How do you get a grip on a protein surface that is mostly polar? Our site, on a glycoside hydrolase family 32 protein from Enterobacteriaceae, is a stretch of strands and loops where acids, arginines and glutamines mingle with a few hydrophobic side chains. A binder has to compensate for the water it strips from them.

Here is the target: MAVSTLNNQQTTMVDNCEAMEVNLRWDCARSSAEQYGLRFGDGLRIYVDAQLQRLVLERHYPQYGLCGTRSVPLTAGADLNLRIFFDSSSVEVFVNDGEACLSSRIYPQAPHRELALFAWSGSAALTEAGAWQLE

And here is our starting antibody Fv: VH: EVQLVQSGAEVKKPGSSVKVSCKASGGTFDEALISWVRQAPGQGLEWMGGIFPIDGVTNYAQKFQGRVTITADESTSTAYMELSSLRSEDTAVYYCARQPLSPYESGSWGQGTLVTVSS VL: NFMLTQPHSVSESPGKTVTISCTRSSGSVGDHFYYWYQQRPGSAPTTVIYRNTNRPSGVPDRFSGSIDSSSNSASLTISGLKTEDEADYYCQSLDSSTRSWVFGGGTKLTVL

Folding the sequences together gives this model.
Amino acid sequence: MAVSTLNNQQTTMVDNCEAMEVNLRWDCARSSAEQYGLRFGDGLRIYVDAQLQRLVLERHYPQYGLCGTRSVPLTAGADLNLRIFFDSSSVEVFVNDGEACLSSRIYPQAPHRELALFAWSGSAALTEAGAWQLE
Amino acid sequence: EVQLVQSGAEVKKPGSSVKVSCKASGGTFDEALISWVRQAPGQGLEWMGGIFPIDGVTNYAQKFQGRVTITADESTSTAYMELSSLRSEDTAVYYCARQPLSPYESGSWGQGTLVTVSS
Amino acid sequence: NFMLTQPHSVSESPGKTVTISCTRSSGSVGDHFYYWYQQRPGSAPTTVIYRNTNRPSGVPDRFSGSIDSSSNSASLTISGLKTEDEADYYCQSLDSSTRSWVFGGGTKLTVL
Repeated sequence: MAVSTLNNQQTTMVDNCEAMEVNLRWDCARSSAEQYGLRFGDGLRIYVDAQLQRLVLERHYPQYGLCGTRSVPLTAGADLNLRIFFDSSSVEVFVNDGEACLSSRIYPQAPHRELALFAWSGSAALTEAGAWQLE
Repeated sequence: EVQLVQSGAEVKKPGSSVKVSCKASGGTFDEALISWVRQAPGQGLEWMGGIFPIDGVTNYAQKFQGRVTITADESTSTAYMELSSLRSEDTAVYYCARQPLSPYESGSWGQGTLVTVSS
Repeated sequence: NFMLTQPHSVSESPGKTVTISCTRSSGSVGDHFYYWYQQRPGSAPTTVIYRNTNRPSGVPDRFSGSIDSSSNSASLTISGLKTEDEADYYCQSLDSSTRSWVFGGGTKLTVL
């Protein structure tokens, strides 16, 4: 699944993400959006925050008391390469070939296991995008 | 709710330096941007720079590059702003502000620290 | 680089509605997030709107934020004005080219 540019929009990448690897490459130098990245269901986002200059893993599962963020700094102007592994209850994010890692528990209890790419308040350049089922 | 408490007012001579502290309590200190914003008498707000305390990453406004140093001490939940080579036009109230990573939290502001630069 | 321009002052009667504009000098207003801060005399600023339209806990729903593409402006609207709303109001956005925060010049709201 290749996506070249997102402008103030959200688009579905995968309708139902179970056990999957997702590979994304963002051209941050060509991206102007204040937030851009990947959403999993209603409770998880993995995104660039341009105001804070960080890659953010955000959890919002208030019904289970699981809310919060983790982040790593971004290198200005550098491509952002993400390898993201989902299973039924967790996600792991490997940043730039493992220079950093973020992980979280996820709650896909509702039918909301959609993976969607997004860019808000600007545009985002996505130079590679792929998703593969894991067995 | 995170509360920010700043150090007290200071009177400084031109050419000296000032170091203002900002102590956080009641929440997470290190997973947020701690910014410094100043306001000269009768003027608007001016961003100076900020730090992520969790890894010490800083960013400075171009106007203040070379004169401002922002640091944080995670063990005491305290951020610091040091402004060197003070001039009379640096007379202002200096605020710290916390912008959390979570989009479900608003930020908070310290009470401000008046720095007066006079000869 | 861009500027955010606000009116220097606005006034309106209690119970009425006021809108404070924040006009962006270059680039599309819709491509960025906007924040609004209230500063009462002698006090530190407080956030009343973040990321265009969101209200922090404790901010009354009579405060709202919006984006107007035709005027290239963000706006803060305060309905049902109260005397306690008398304050200075600042908008803010990110300048991504310099990684700097940009504040508008501020608007003094008088409630007559």

Every structure and outcome I describe is a computed prediction, and none has been measured. Binder residues carry HC or LC, for heavy or light chain, target residues carry no prefix, and numbering runs sequentially along each chain.

At the outset, HC L33 and HC L101 rest on the target's L52, while HC F52 and HC D55 engage R54. The light chain covers E34, Q35 and Q51.

We begin with HC F52D/S102N, which is predicted to be severely damaging. The HC F52 ring lies against R54, whereas HC S102 only grazes T69. An aspartate might seem a natural partner for arginine, but it offers little packing surface and is costly to dehydrate. That is only a possible reason, since the variant cannot be placed reliably.

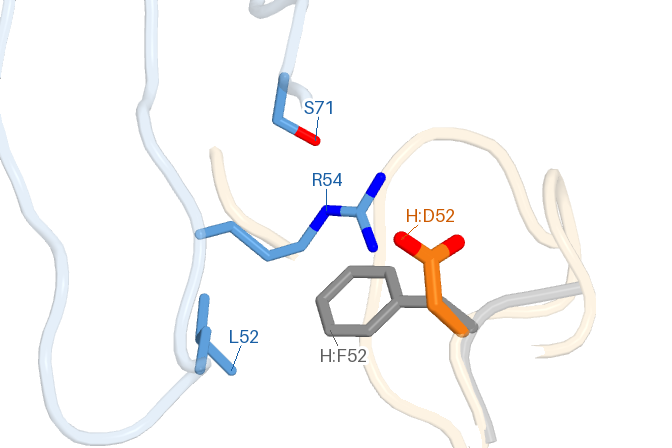
HC F52D laid onto the earlier design's pose, with the old side chain gray, the new one orange, and target L52, R54 and S71 blue. These views use one predicted model apiece and draw its polar contacts as dashes; the text counts only contacts that most of the models share.

Next, HC E31K with LC R51N gives a poorer predicted binder. HC E31 sits lightly against T69, R70 and S71, and LC R51 forms a salt bridge with D49. No trustworthy pose emerges, so the charge reversal, the loss of that bridge, or both could be responsible.

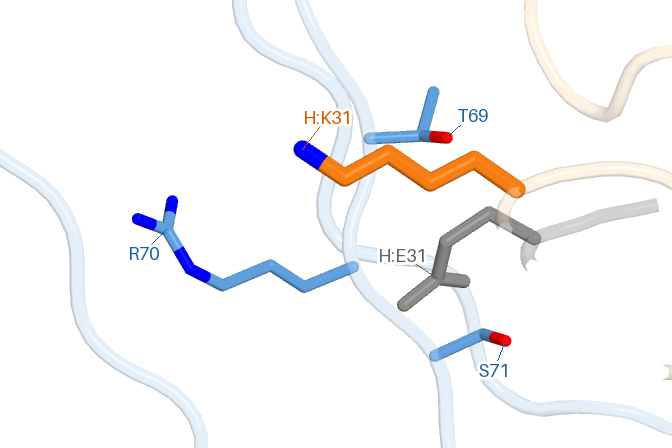
HC E31K beside target T69, R70 and S71.

HC F52D/V57D is predicted to be very harmful. HC V57 merely brushes P73, and once again the ring that covers R54 is removed. The new placement is uncertain, but I suspect that adding acids around HC D55 crowds too much negative charge into one loop.

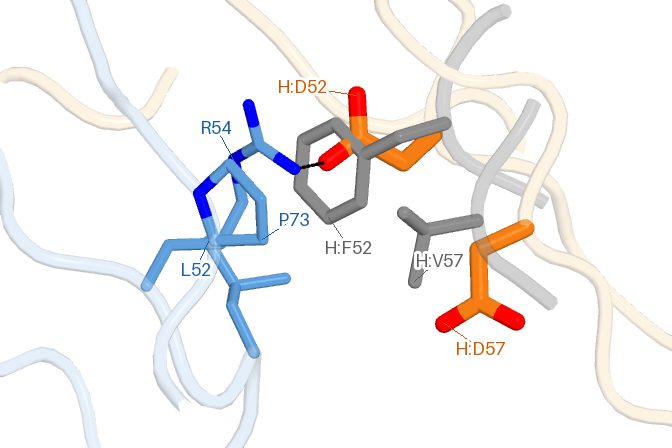
HC F52D/V57D with target L52, R54 and P73.

Now take HC Y104N with LC R51W: a far poorer predicted binder. Asparagine has much less surface than the tyrosine that lies on E58 and H60, and tryptophan cannot reproduce the salt bridge to D49. Without a dependable structure, we cannot divide the blame.

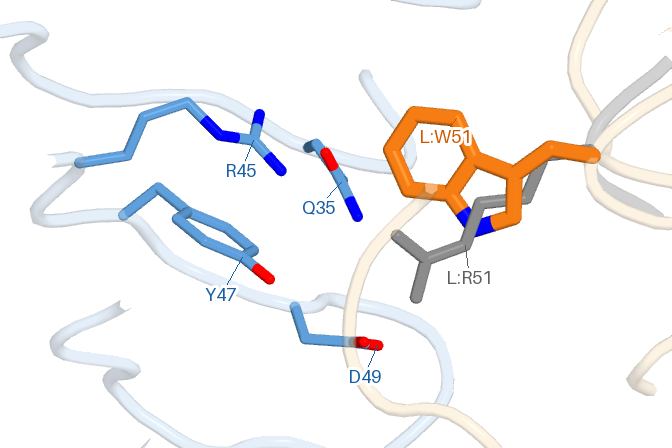
LC R51W among target Q35, R45, Y47 and D49.

Combining HC F52M with LC R99K is predicted to be highly damaging. The original residues lean on R54 and Q53, respectively. Methionine stays hydrophobic and lysine stays positive, yet the complex has no convincing arrangement. Shape may matter, but the contacts do not explain so large a loss.

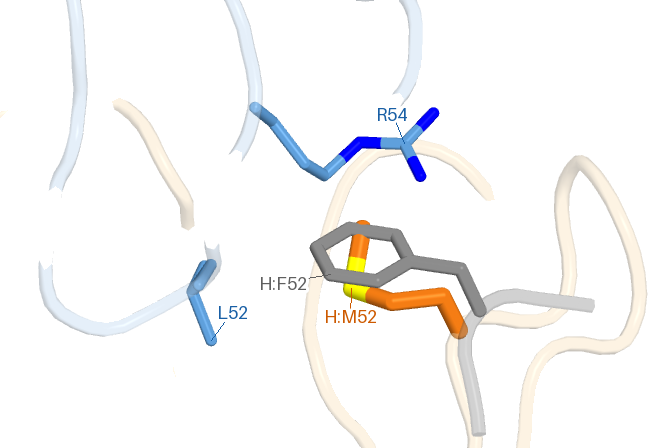
HC F52M next to target L52 and R54.

HC P103L with LC F33Y is predicted to be advantageous. Where the proline rested on E58, HC L103 packs against Q35 and Y47 and hydrogen bonds to E58 through its backbone, plausibly using the amide hydrogen that proline lacks. LC Y33 keeps the ring's contacts with E34, Q35 and S121, adding a hydrogen bond to Q35 and one from its backbone to E34. Elsewhere, HC E31 now bonds to T69 and HC Y104 to R45. We cannot credit either change alone, and both enter the running best.

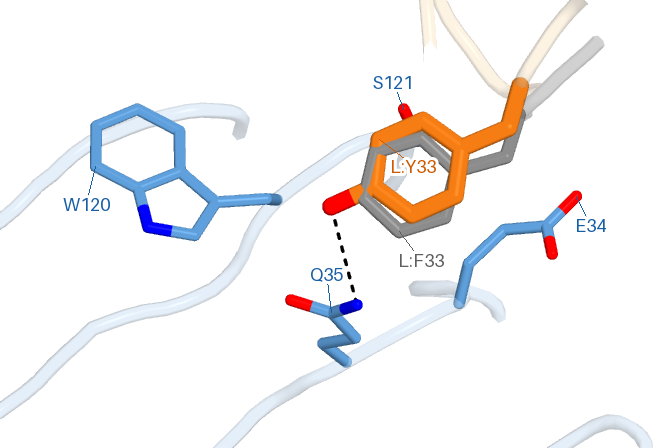
LC F33Y with target E34, Q35, W120 and S121.

On that background, LC R51K/R99K is predicted to be tolerated, with no real gain. By now LC R51 has left D49 and only skims Q35, as does the lysine. LC K99 gives up the arginine's hydrogen bond to the Q51 backbone for a faint contact with Q53. Apparently neither arginine is essential here when the charge is retained. The running best stands.

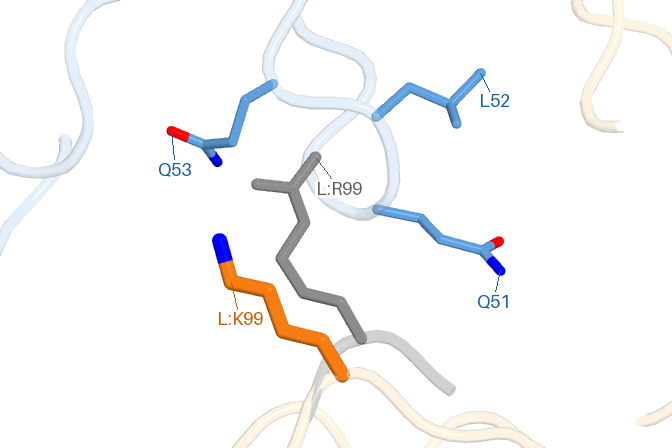
LC R99K near target Q51, L52 and Q53.

The next step, HC L101I with LC R51I, yields a much poorer predicted binder. HC L101 nestles against L52 and T69, its backbone bonded to Y47. Isoleucine branches closer to the backbone and might disturb that fit. LC R51 makes little contact, but its charge disappears too, and we have no reliable pose to settle the matter.

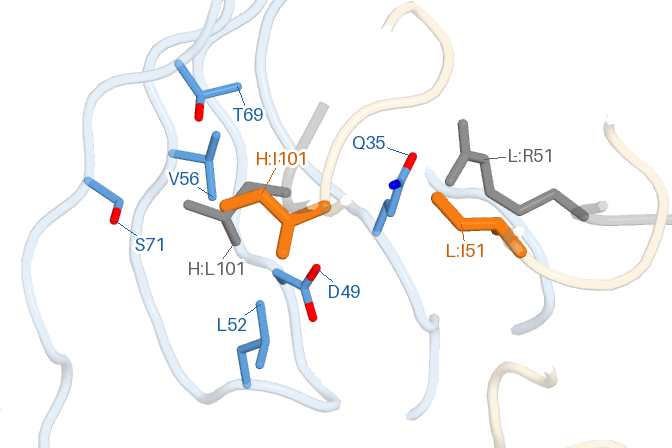
HC L101I and LC R51I with target Q35, D49, L52, V56, T69 and S71.

What about HC E31T/D55S? It is predicted to be harmful. HC E31's hydrogen bond to T69 gives way to glancing contacts with L52 and T69, and HC S55 finds no lasting partner in place of the salt bridge to R54. HC F52 also shifts from R54 to Q51, while HC I54 moves against R54. Losing the charge pair is a likely cost, though it is not isolated.

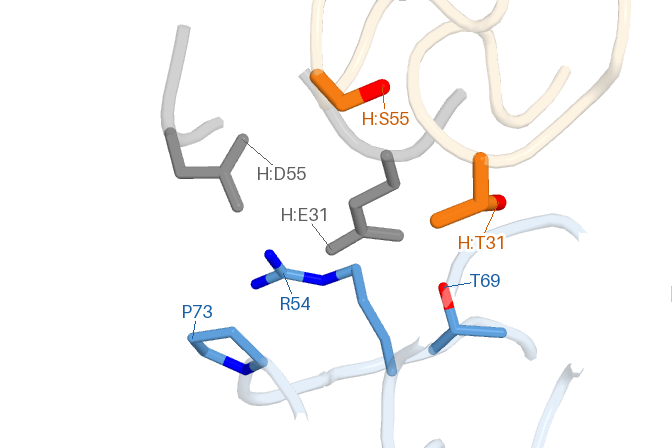
HC E31T/D55S alongside target R54, T69 and P73.

HC F52V with LC L94H makes a far better predicted binder. The leucine simply packed on Q51; histidine keeps that contact and also reaches E34, packing against it and forming a hydrogen bond. A polar ring seems well suited to that polar corner. The smaller HC V52 holds L52 but releases R54, which HC I54 now covers. Meanwhile, HC E31 moves its hydrogen bond from T69 to S71, and the HC L101 backbone switches from Y47 to T69. The credit belongs to the pair, which joins the running best.

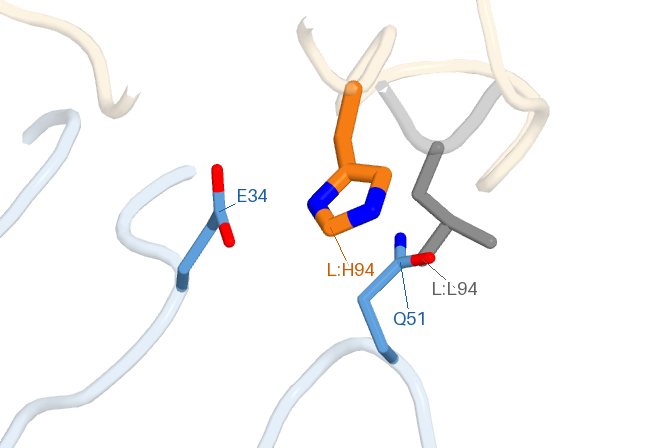
LC L94H with target E34 and Q51.

From there, LC G30L/R51K is predicted to be damaging. The LC G30 backbone hydrogen bonds to N8, while leucine manages only slight contact with N8, S121 and G122. The neighbouring bond from LC D31 to G122 goes too, as does HC L33's packing on L52. Since LC R51K was tolerated earlier and still just grazes Q35, I infer that this loop benefits from glycine's conformational freedom.

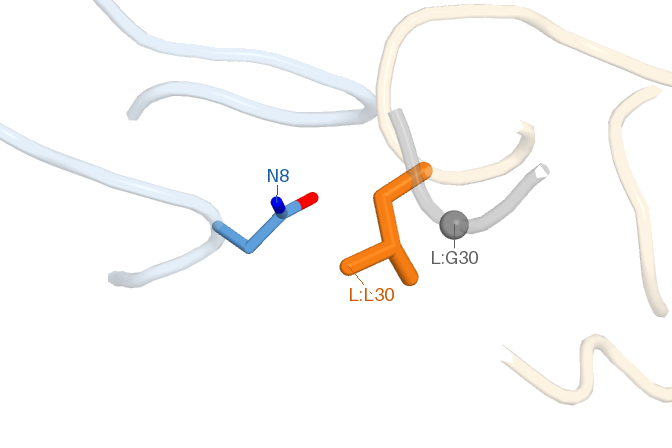
LC G30L near target N8, with the old binder laid onto the new pose.

With LC D31Y/S96D we get a far poorer predicted binder. The tyrosine lies on N8 and G122, but the backbone-to-backbone bond with G122 is gone. LC S96 sat against S32, whereas the aspartate puts a negative charge close to E34. LC Y33 also loses its packing on W120 and its bond to S121. Repulsion and a displaced loop may both contribute.

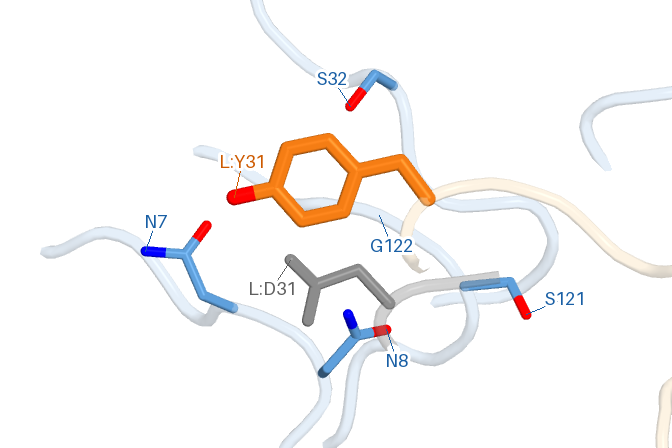
LC D31Y among target N7, N8, S32, S121 and G122.

Pairing HC L103P with LC H94Y is predicted to be very harmful, and leaves the binding geometry unresolved. Proline removes the leucine that meets Q35 and Y47, along with the amide hydrogen available to E58. Tyrosine may be too long for histidine's place at E34 and Q51. The starting design did accommodate that proline, so it may not be the whole story.

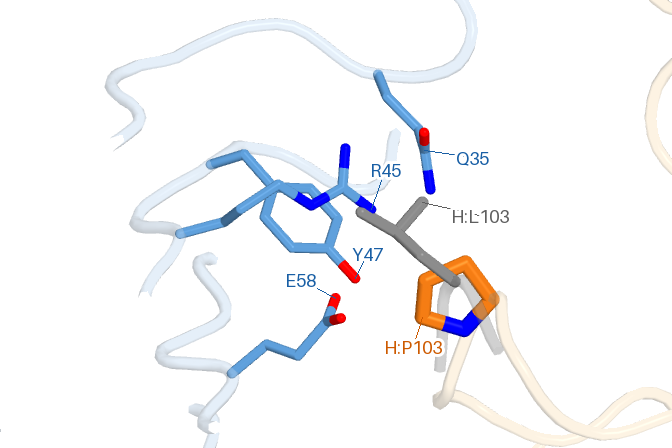
HC L103P with target Q35, R45, Y47 and E58.

The step to HC V52Q with LC R99S produces a poorer predicted binder. Glutamine stays against L52, as the valine did, and adds a hydrogen bond to its backbone. Serine, however, makes no lasting contact where the arginine lay along Q51 and Q53. Although HC E31 gains contacts with T69 and R70, the backbone bonds from HC L101 to T69, LC G30 to N8 and LC D31 to G122 disappear. The local gains may not make up for that wider loosening.

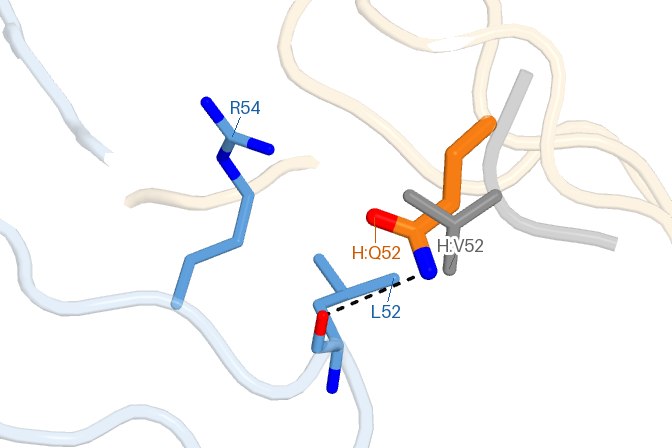
HC V52Q beside target L52 and R54.

HC L103Y with LC D31T is predicted to be harmless, though no more helpful than what we have. Tyrosine keeps the leucine's partners, extends to R45, F118 and W120, and hydrogen bonds to R45 and W120. LC T31 preserves the backbone bond to G122 and adds packing on N8. Why no gain? Perhaps burying polar groups, or losing HC L101's bond to T69, offsets the additions; the contacts alone do not say. Neither change is kept.

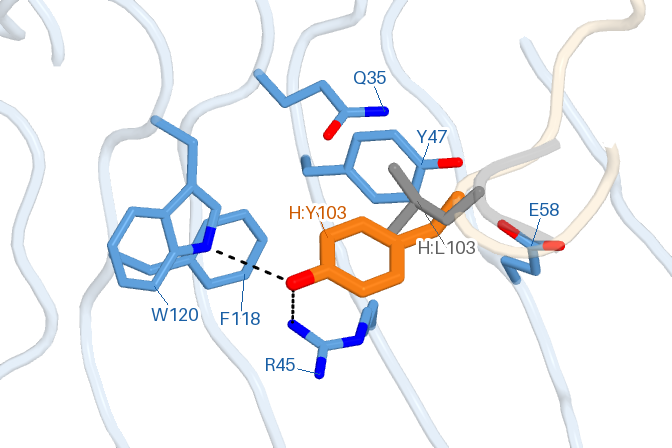
HC L103Y among target Q35, R45, Y47, E58, F118 and W120.

Our best design overall therefore carries HC F52V/P103L and LC F33Y/L94H. It is a far better predicted binder than the starting antibody, and its interface is modelled with confidence.

Here is its sequence: VH: EVQLVQSGAEVKKPGSSVKVSCKASGGTFDEALISWVRQAPGQGLEWMGGIVPIDGVTNYAQKFQGRVTITADESTSTAYMELSSLRSEDTAVYYCARQPLSLYESGSWGQGTLVTVSS VL: NFMLTQPHSVSESPGKTVTISCTRSSGSVGDHYYYWYQQRPGSAPTTVIYRNTNRPSGVPDRFSGSIDSSSNSASLTISGLKTEDEADYYCQSHDSSTRSWVFGGGTKLTVL

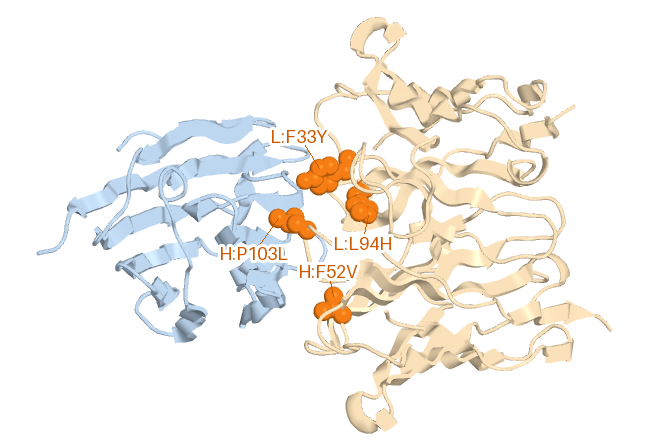
The whole final complex, with the target pale blue, the binder pale orange, and the side chains that differ from the start as orange spheres.

So what does this target want from a binder? Bearing in mind that the changes came in pairs, the predictions favor hydrophobic side chains gathered around L52, supplied by HC L33, HC V52 and HC L101. They favor leucine or tyrosine at HC 103, covering Q35 and Y47 with the backbone bonded to E58, and tyrosine at HC 104, across E58 and H60. Acids at HC 31 and HC 55 complement R54.

On the light chain, they favor rings that both pack and hydrogen bond, with LC Y33 at Q35 and LC H94 at E34. Glycine at LC 30 and aspartate or threonine at LC 31 suit the loop beside N8 and G122, and the favored designs keep long positive side chains at LC 51 and LC 99. The same predictions argue against aspartate at HC 52, an acid at LC 96 close to E34, and bulk at LC 30 or LC 31, where a larger side chain appears to come at the price of a backbone hydrogen bond.